# Fitting a helical minibinder to a Methanosarcina DUF4325 protein

A tyrosine stands amid a helical surface of the DUF4325 domain-containing protein from Methanosarcina, offering both an aromatic face and a hydroxyl. Around it lie polar side chains, basic residues and exposed leucines. A 94-residue minibinder meets this surface with its second and third helices and the loop between them. All structures and outcomes here are computed predictions, and none is measured.

Target: MGILTEERVKINVFETVGENCCVAACDGQKVYDIITAALCEDKKIEVSFADVNELTPAFLNSAIGQLYGCFPAEQIESSLLFTDISEEDEIILKRVIERAKTYFEHAYLCRKALKDVLGGEEDA

Starting design: SAEEEFEELVKEAEAMIKKVLKVPEEEDEEEDDEEKRERFLKALERALEEIERKMYLFLFNKFPDLPDEELFELWEAMFKIVVEKIKELMKERQ

Modelled complex:
Amino acid sequence: MGILTEERVKINVFETVGENCCVAACDGQKVYDIITAALCEDKKIEVSFADVNELTPAFLNSAIGQLYGCFPAEQIESSLLFTDISEEDEIILKRVIERAKTYFEHAYLCRKALKDVLGGEEDA
Amino acid sequence: SAEEEFEELVKEAEAMIKKVLKVPEEEDEEEDDEEKRERFLKALERALEEIERKMYLFLFNKFPDLPDEELFELWEAMFKIVVEKIKELMKERQ
């Protein structure tokens, strides 16, 4: 049995996408898949934007925003470190995160209400 | 168009829900009714979570400039469609 302590996964976005323009949602999905695998193993992750010349909300929605639909915000925020990001791109990232957190909280409440209707007609 | 993409998303969601509704019928008969119900609800929750992520990407990428309030109104309309399909499919199984 392996012990997963303090190991940090470094993701270089440019190397993962294979180009310096990170604009497509499908390329964001590649980054998302690596992050989710690491989070499921309780690892810390560094996401580096070195050599990325263009970064869009669509890419970030897929790569980062989606995480808030799978993991607690506290886990994401304590586990992910973003490096080599410009001030302009950091503003975009923060807005993506803010909007994602609001969206998935809303969706969760709606899903919880539906689940109660479908499965809990009685004991409570 | 966005409408065509939305219709495809709804069809995909319906397909995922239909697959979930078959889960109790395909499982080990050693489960009692409560165990079958719990497994169904977990499968439904996983499908809904996937649907929610697909809806997230659709809405935020197709309507990036839409204020959050209007986006959530659109989301709620889409979610109601999914809920009605679930209700219809569950009635057919009663």

The tyrosine is the target's Y103. Each step makes replacements in the template, the best design up to that point. Replaced residues always belong to the binder, and the partners they touch to the target.

## Step 1. E45D, E49D

Both glutamates sit on helix 2 and form salt bridges with the target's R111, with E45 also reaching K115. With aspartates, the design scores about level with the template, which stays. The salt bridges survive, suggesting that the long, flexible basic partners accommodate a shorter acid.

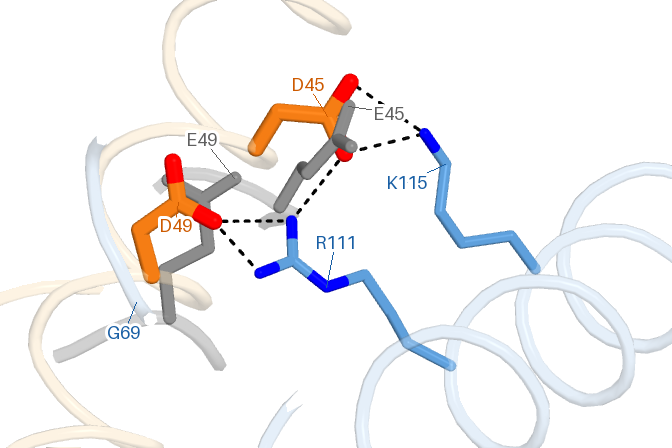
E45D and E49D near target R111 and K115, with old side chains gray, new ones orange and target residues blue. Dashes in these pictures mark polar contacts in a single prediction; the discussion ignores those that don't recur across predictions.

## Step 2. E45M, R53P, N61M, F79L

On helix 2, E45 pairs with the target's R111 and K115, R53 lies against C70 and F104, and N61 hydrogen-bonds to the target's own N61. F79, on helix 3, covers C110 and L114. The variant is predicted to bind more weakly and is dropped. M45 cannot form salt bridges, and the other new residues only graze the target. Proline may also strain the helix.

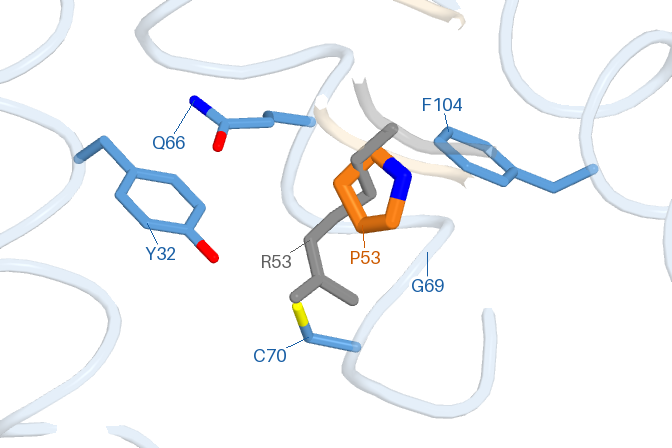
R53P with target Q66, C70 and F104.

## Step 3. L41M, L57F, F60I, V83E

L41 touches the target's G119, L57 fits against its N61, S62 and Q66, F60 covers R99 and Y103, and V83 meets L114. This design scores far below the template. M41 adds K115, but F57 keeps only S62, I60 shifts to the target's N61, and E83 puts a charge against leucine. Binder Y56 also loses G65 and Q66, so a disturbed central fit is plausible.

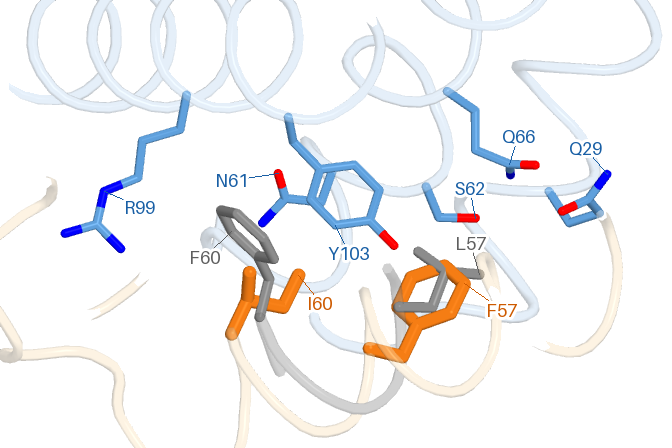
L57F and F60I with target N61, S62, Q66, R99 and Y103.

## Step 4. E49D, F79R

E49 pairs with the target's R111, while F79 rests on C110 and L114. Predicted binding is essentially unchanged, and the template is kept. D49 preserves its salt bridge and R79 still touches C110, perhaps through its aliphatic stem. The ring's contact with L114 appears dispensable here.

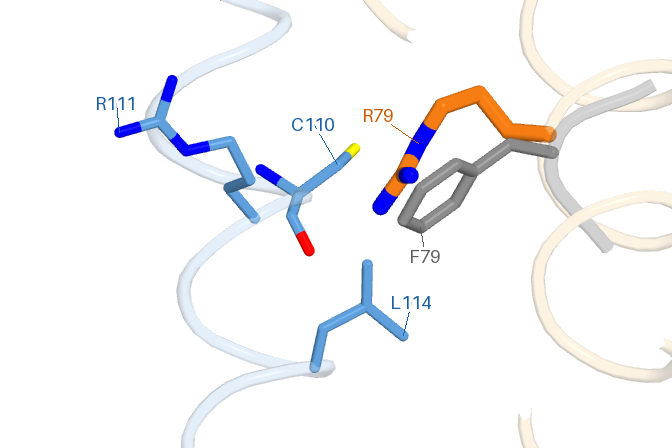
F79R with target C110, R111 and L114.

## Step 5. R37K, E45D, Y56F, L57P

R37 brushes the target's G119, and E45 pairs with R111 and K115. Y56 nestles among G65, Q66, A100, Y103 and F104 and hydrogen-bonds to the target's N61, beside binder L57. A weaker binder is expected, so nothing carries forward. K37 bonds to the G119 backbone and D45 keeps its salt bridges, but F56 loses the hydrogen bond and P57 has no lasting contact. The helix-disrupting proline is a likely culprit.

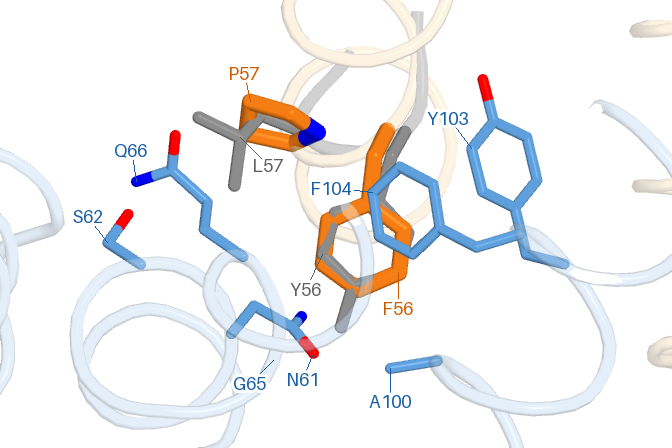
Y56F and L57P with target N61, S62, Q66, Y103 and F104.

## Step 6. L41V, L44A, N61D, L66N

L41 meets the target's G119 and L44 skims L118. Binder N61 contacts the target's A58 and N61, and the backbone of loop residue L66 bonds to R99. The result scores below the template. N66 retains the backbone bond, but V41 and A44 hardly reach the target and D61 disengages. Aspartate lacks the amide's hydrogen-bond donor, which may matter here.

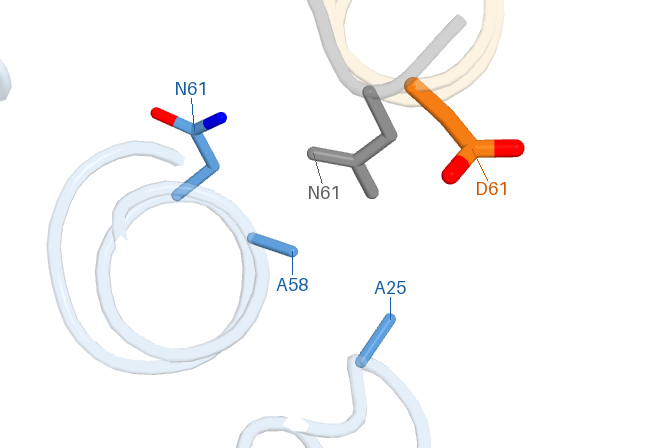
N61D with target A25, A58 and N61.

## Step 7. R53K, W75H

R53 lies on the target's C70 and F104. W75, on helix 3, hydrogen-bonds to Y103 and spreads over H106, A107 and C110. The pair is predicted to bind more tightly and becomes the template. K53 finds a hydrogen bond to the target's Y32, while H75 keeps the bond to Y103 and binder L59 settles against that tyrosine. The new bond or the smaller ring could be responsible.

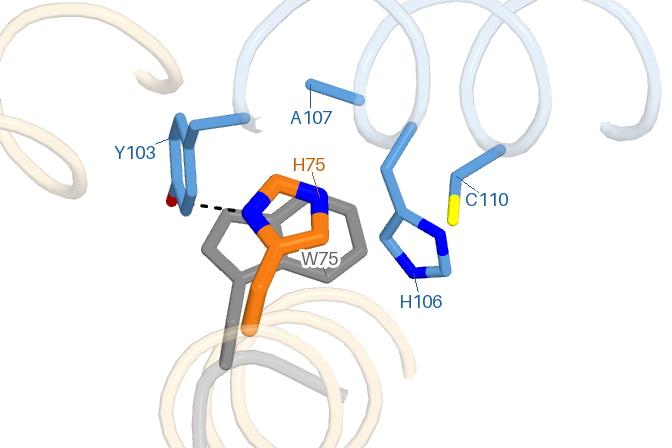
W75H with target Y103, H106, A107 and C110.

## Step 8. L44W, M55Q, L71Y, F79L

L44 rests against the target's L118, M55 and L71 lightly touch Y103 and R99 respectively, and F79 spans C110, R111 and L114. Predicted binding is much weaker, and the variant is set aside. W44 stays on L118, and Q55 and Y71 gain hydrogen bonds to Y103 and R99. L79 keeps only C110, however, and binder E45 loses R111. The added bonds apparently cannot offset a poorer fit elsewhere.

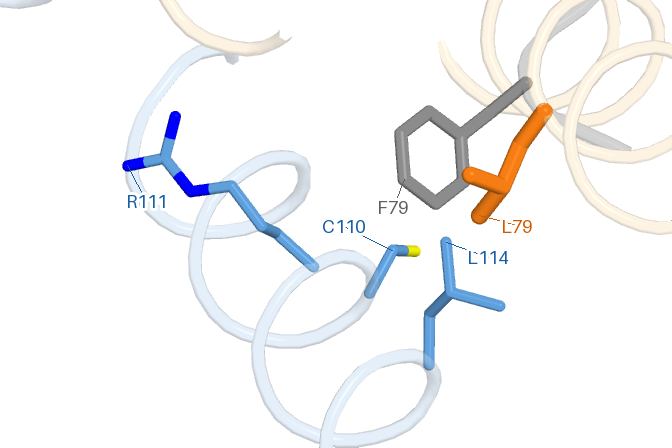
F79L with target C110, R111 and L114.

## Step 9. L41W, L59I, F60T, L71E

L41 skims the target's L118, L59 and F60 lean on Y103, and both F60 and, faintly, L71 touch R99. The design scores much like the template, which remains. W41 reaches K115 and L118, I59 stays on Y103, and T60 bonds to the target's N61. E71 pairs with R99 and touches Y103, possibly compensating for the missing ring.

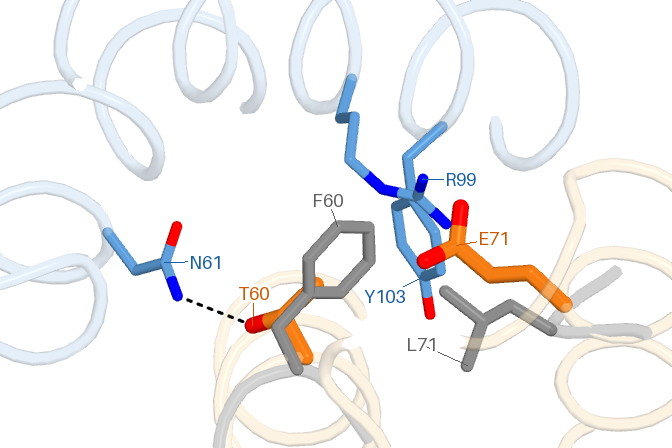
F60T and L71E with target N61, R99 and Y103.

## Step 10. E45D, E49I, L71I, E76D

E45 pairs with the target's R111, whereas E49 now only grazes G69, C70 and R111. On helix 3, L71 brushes R99 and E76 bonds to H106. The variant scores above the template and replaces it. D45 engages both R111 and K115, I49 lies against C70 and R111, I71 reaches Y103, and D76 keeps its bond. Since E45D made no difference in step 1, the added nonpolar contacts are a plausible, unproven explanation.

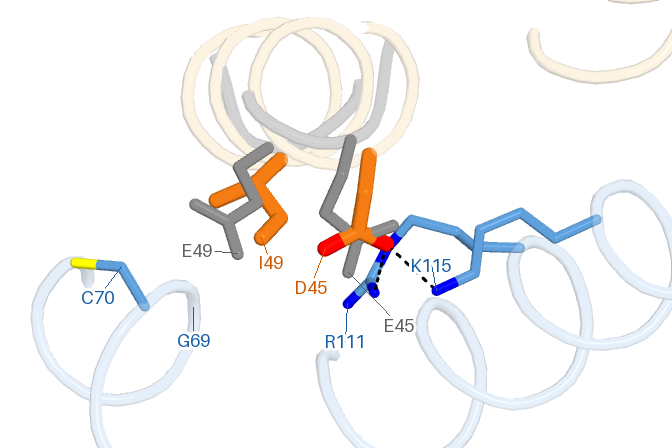
E49I and E45D with target C70, R111 and K115.

## Step 11. A2V, K53R, Y56F, F72L

A2 lies outside the interface on helix 1. K53 bonds to the target's Y32, Y56 to its N61, and F72 covers T102 and H106. No clear change in binding is predicted, and the template stands. V2 remains uninvolved, R53 bonds to Q66, and L72 meets Y103 and H106. F56 retains all the tyrosine's packing, suggesting that the ring matters more than the hydroxyl.

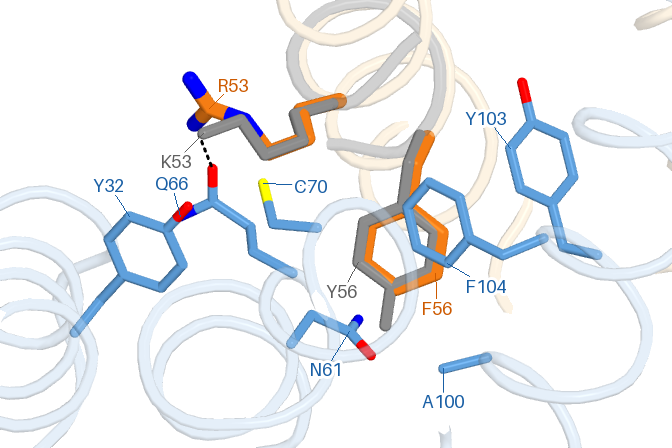
Y56F and K53R with target Y32, N61, Q66, Y103 and F104.

## Step 12. L41I, L44M, E52S, L57R

L41 and L44 lie by the target's G119 and L118. E52 rests on A107 and pairs with R111, while L57 fits against the target's N61, S62 and Q66. A far weaker binder is expected, and the variant is discarded. It has no reliable placement, so its contacts are unknown. Serine may be too short to reach R111, and arginine too bulky for the leucine's place.

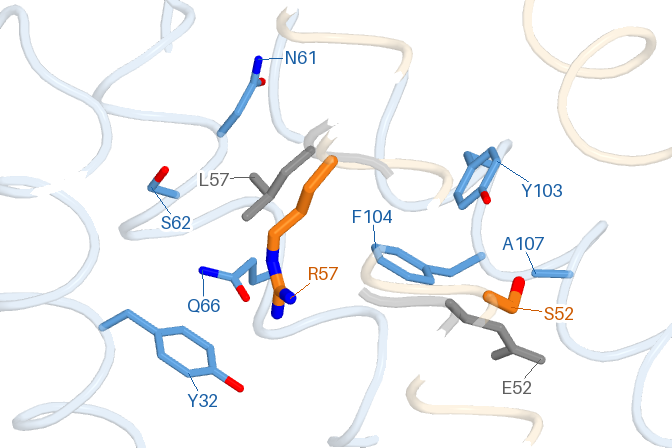
E52S and L57R, laid onto the template's pose, with target N61, S62, Q66 and A107.

## Step 13. L41A, E52Q, P67A, V83N

L41 touches the target's G119, E52 pairs with R111, loop residue P67 grazes R99, and V83 meets L114. The variant scores on a par with the template and is not adopted. A41 loses contact, while A67 and N83 keep their predecessors' partners. Q52 hydrogen-bonds to R111 and the A107 backbone, so a neutral amide seems able to stand in for the acid.

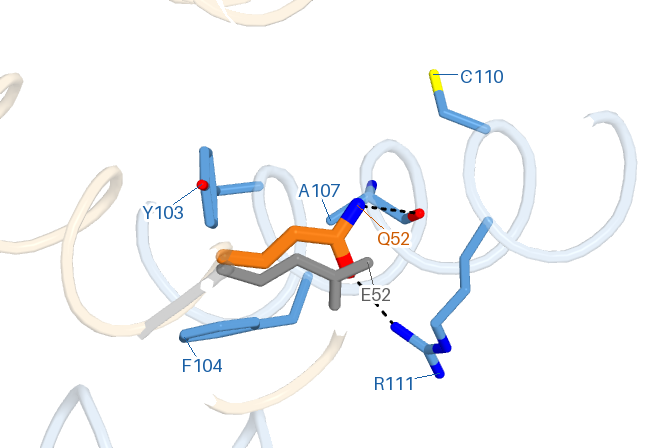
E52Q with target Y103, A107 and R111.

## Step 14. E52R, Y56E

E52 pairs with the target's R111, and Y56 fills the hollow beside Y103 and F104. The design falls far below the template in predicted binding, and no dependable complex emerges. Chemistry suggests two causes that cannot be separated here: R52 would repel R111, and E56 would put a charge where an aromatic ring was sheltered.

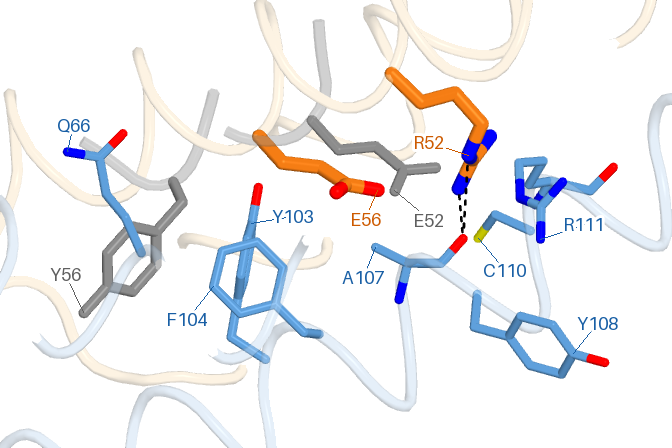
Y56E and E52R with target Y103, F104, A107 and R111.

## Step 15. L41K, E52K, F60N, I71V

L41 sits at the target's G119, E52 at R111, F60 across R99 and Y103, and I71 on Y103. This combination is predicted to bind more weakly and is dropped. K41 makes no lasting contact, N60 bonds to R99 but leaves Y103, and V71 stays in place. K52 brings a positive charge close to R111, making repulsion a likely contributor.

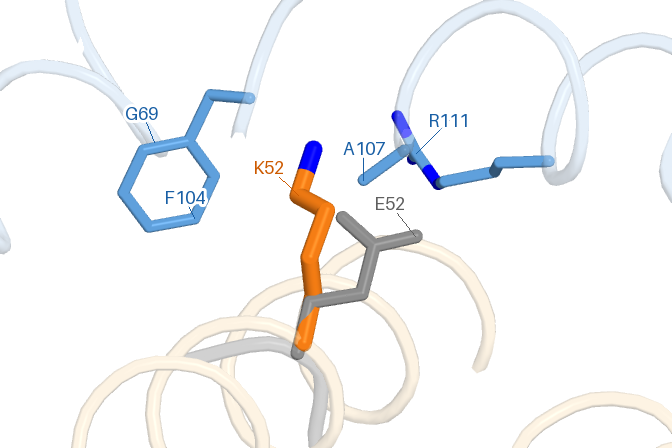
E52K with target F104, A107 and R111.

## Step 16. I49F, L57Y, L66D, F79K

I49 touches the target's C70 and R111, L57 its N61, S62 and Q66, the L66 backbone R99, and F79 both C110 and L114. The variant scores well below the template, a large loss. F49 adds G69, Y57 bonds to S62 and Q66, D66 keeps the backbone bond, and K79 retains only C110. Binder E52 and K53 lose their bonds to R111 and Y32, perhaps displaced by the larger rings.

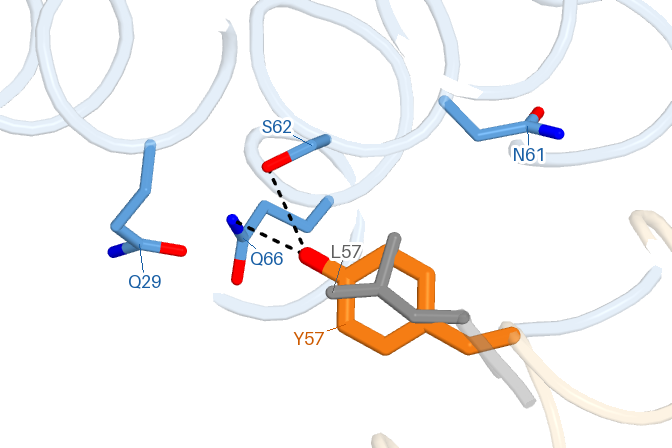
L57Y with target N61, S62 and Q66.

## Step 17. L44R, K53R, P64V, D68A

L44 skims the target's L118 and K53 bonds to Y32. The P64 backbone and the D68 carboxylate both hold R99. The expected binder is much weaker, so the template stays. R53 gains contacts and V64 keeps its backbone bond, but A68 forfeits the salt bridge. R44 bonds to the target's backbone yet approaches the like-charged K115. As R53 was tolerated in step 11, these charge changes are likelier causes.

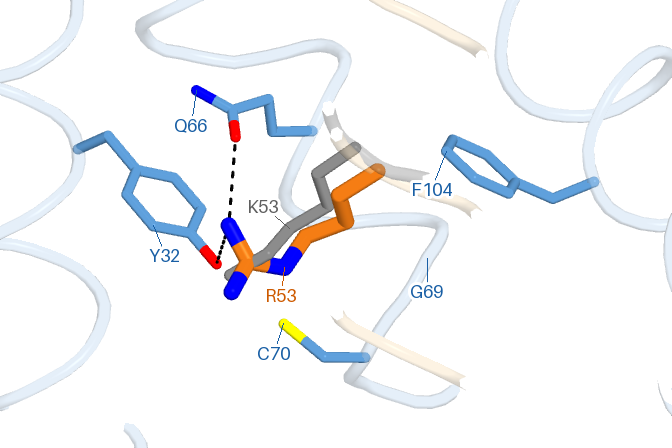
K53R with target Y32, Q66, C70 and F104.

## Step 18. R37L, Y56H, H75I, M90H

R37 bonds to the target's G119 backbone, Y56 fills its hollow, H75 bonds to Y103, and M90 covers L118. Weaker binding is predicted, and the template is retained. H56 still bonds to the target's N61 but no longer reaches G65 or A100. I75 touches only Y103, L37 merely brushes G119, and H90 lets go. Reduced coverage around Y103 probably contributes.

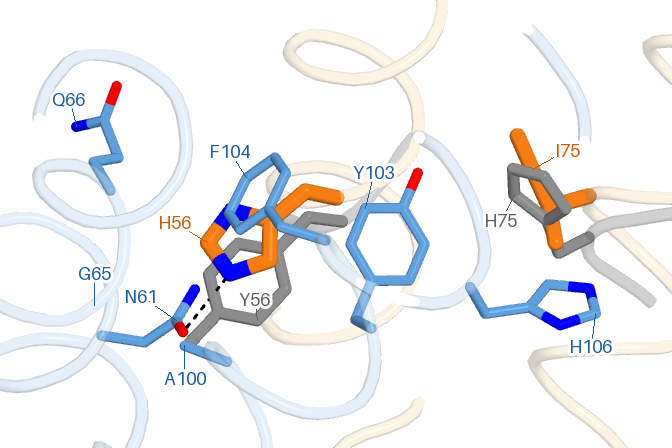
Y56H and H75I with target N61, A100, Y103, F104 and H106.

## Step 19. R37M, E52Q, F72L, I86L

R37 bonds to the target's G119 backbone, E52 pairs with R111, F72 covers T102 and H106, and I86 grazes L114 and L118. The design scores above the template and takes its place. Q52 bonds to R111 and the A107 backbone, L72 meets Y103 and H106, and M37 and L86 touch only lightly. E52Q and F72L each appeared earlier in variants with unchanged scores, so the gain may depend on the combination.

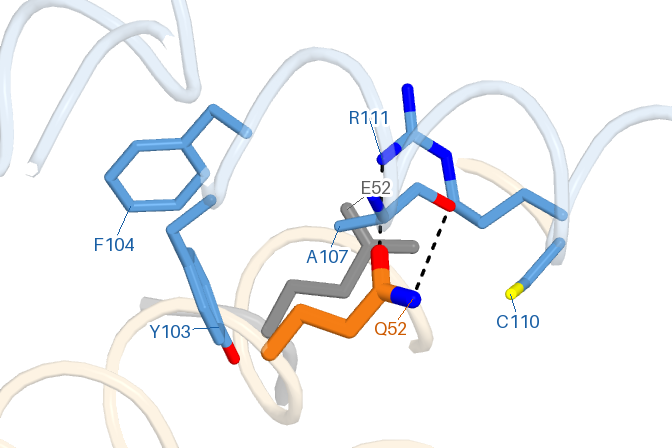
E52Q with target Y103, A107 and R111.

## The resulting design

The best design is that of step 19. It carries R37M, E45D, E49I, E52Q, R53K, L71I, F72L, W75H, E76D and I86L, has a confidently modelled interface, and is predicted to bind far more tightly than the starting design.

Final design: SAEEEFEELVKEAEAMIKKVLKVPEEEDEEEDDEEKMERFLKALDRALIEIQKKMYLFLFNKFPDLPDEEILELHDAMFKIVVEKLKELMKERQ

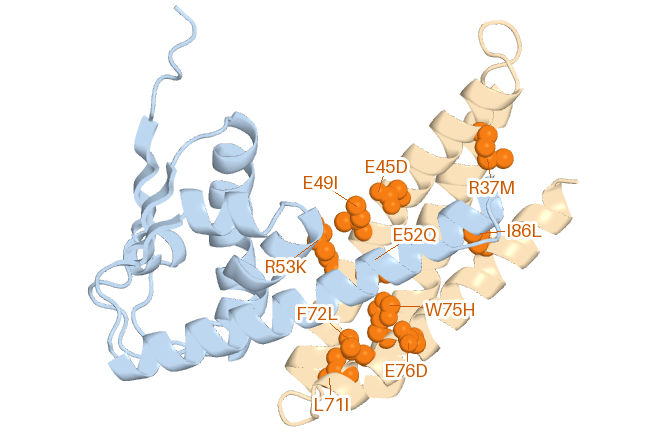
The final complex, with the target pale blue, the binder pale orange and side chains that differ from the start as orange spheres.

## What the target wants

Because replacements came in groups, these preferences are inferences. At the center, the predictions favor a tyrosine or phenylalanine at binder position 56, beside the target's Y103 and F104, followed by leucine at 57 and with asparagine at 61. Binder F60, L72 and H75 complete the enclosure of Y103, although threonine at 60 is tolerated alongside E71.

Around this core, they favor complementary polar groups: binder D45 for the target's R111 and K115, Q52 or E52 for R111, K53 for Y32, D68 and the loop backbone for R99, and D76 for H106. Nonpolar binder residues I49, F79, V83 and M90 cover the target's R111, C110, L114 and L118, though positions 79 and 83 accept some polar substitutes.

The predictions disfavor positive charge at binder positions 44 and 52, an acid at 56, proline within helix 2, and larger side chains at 57. Extra hydrogen bonds offer little predicted benefit when the surrounding fit is lost.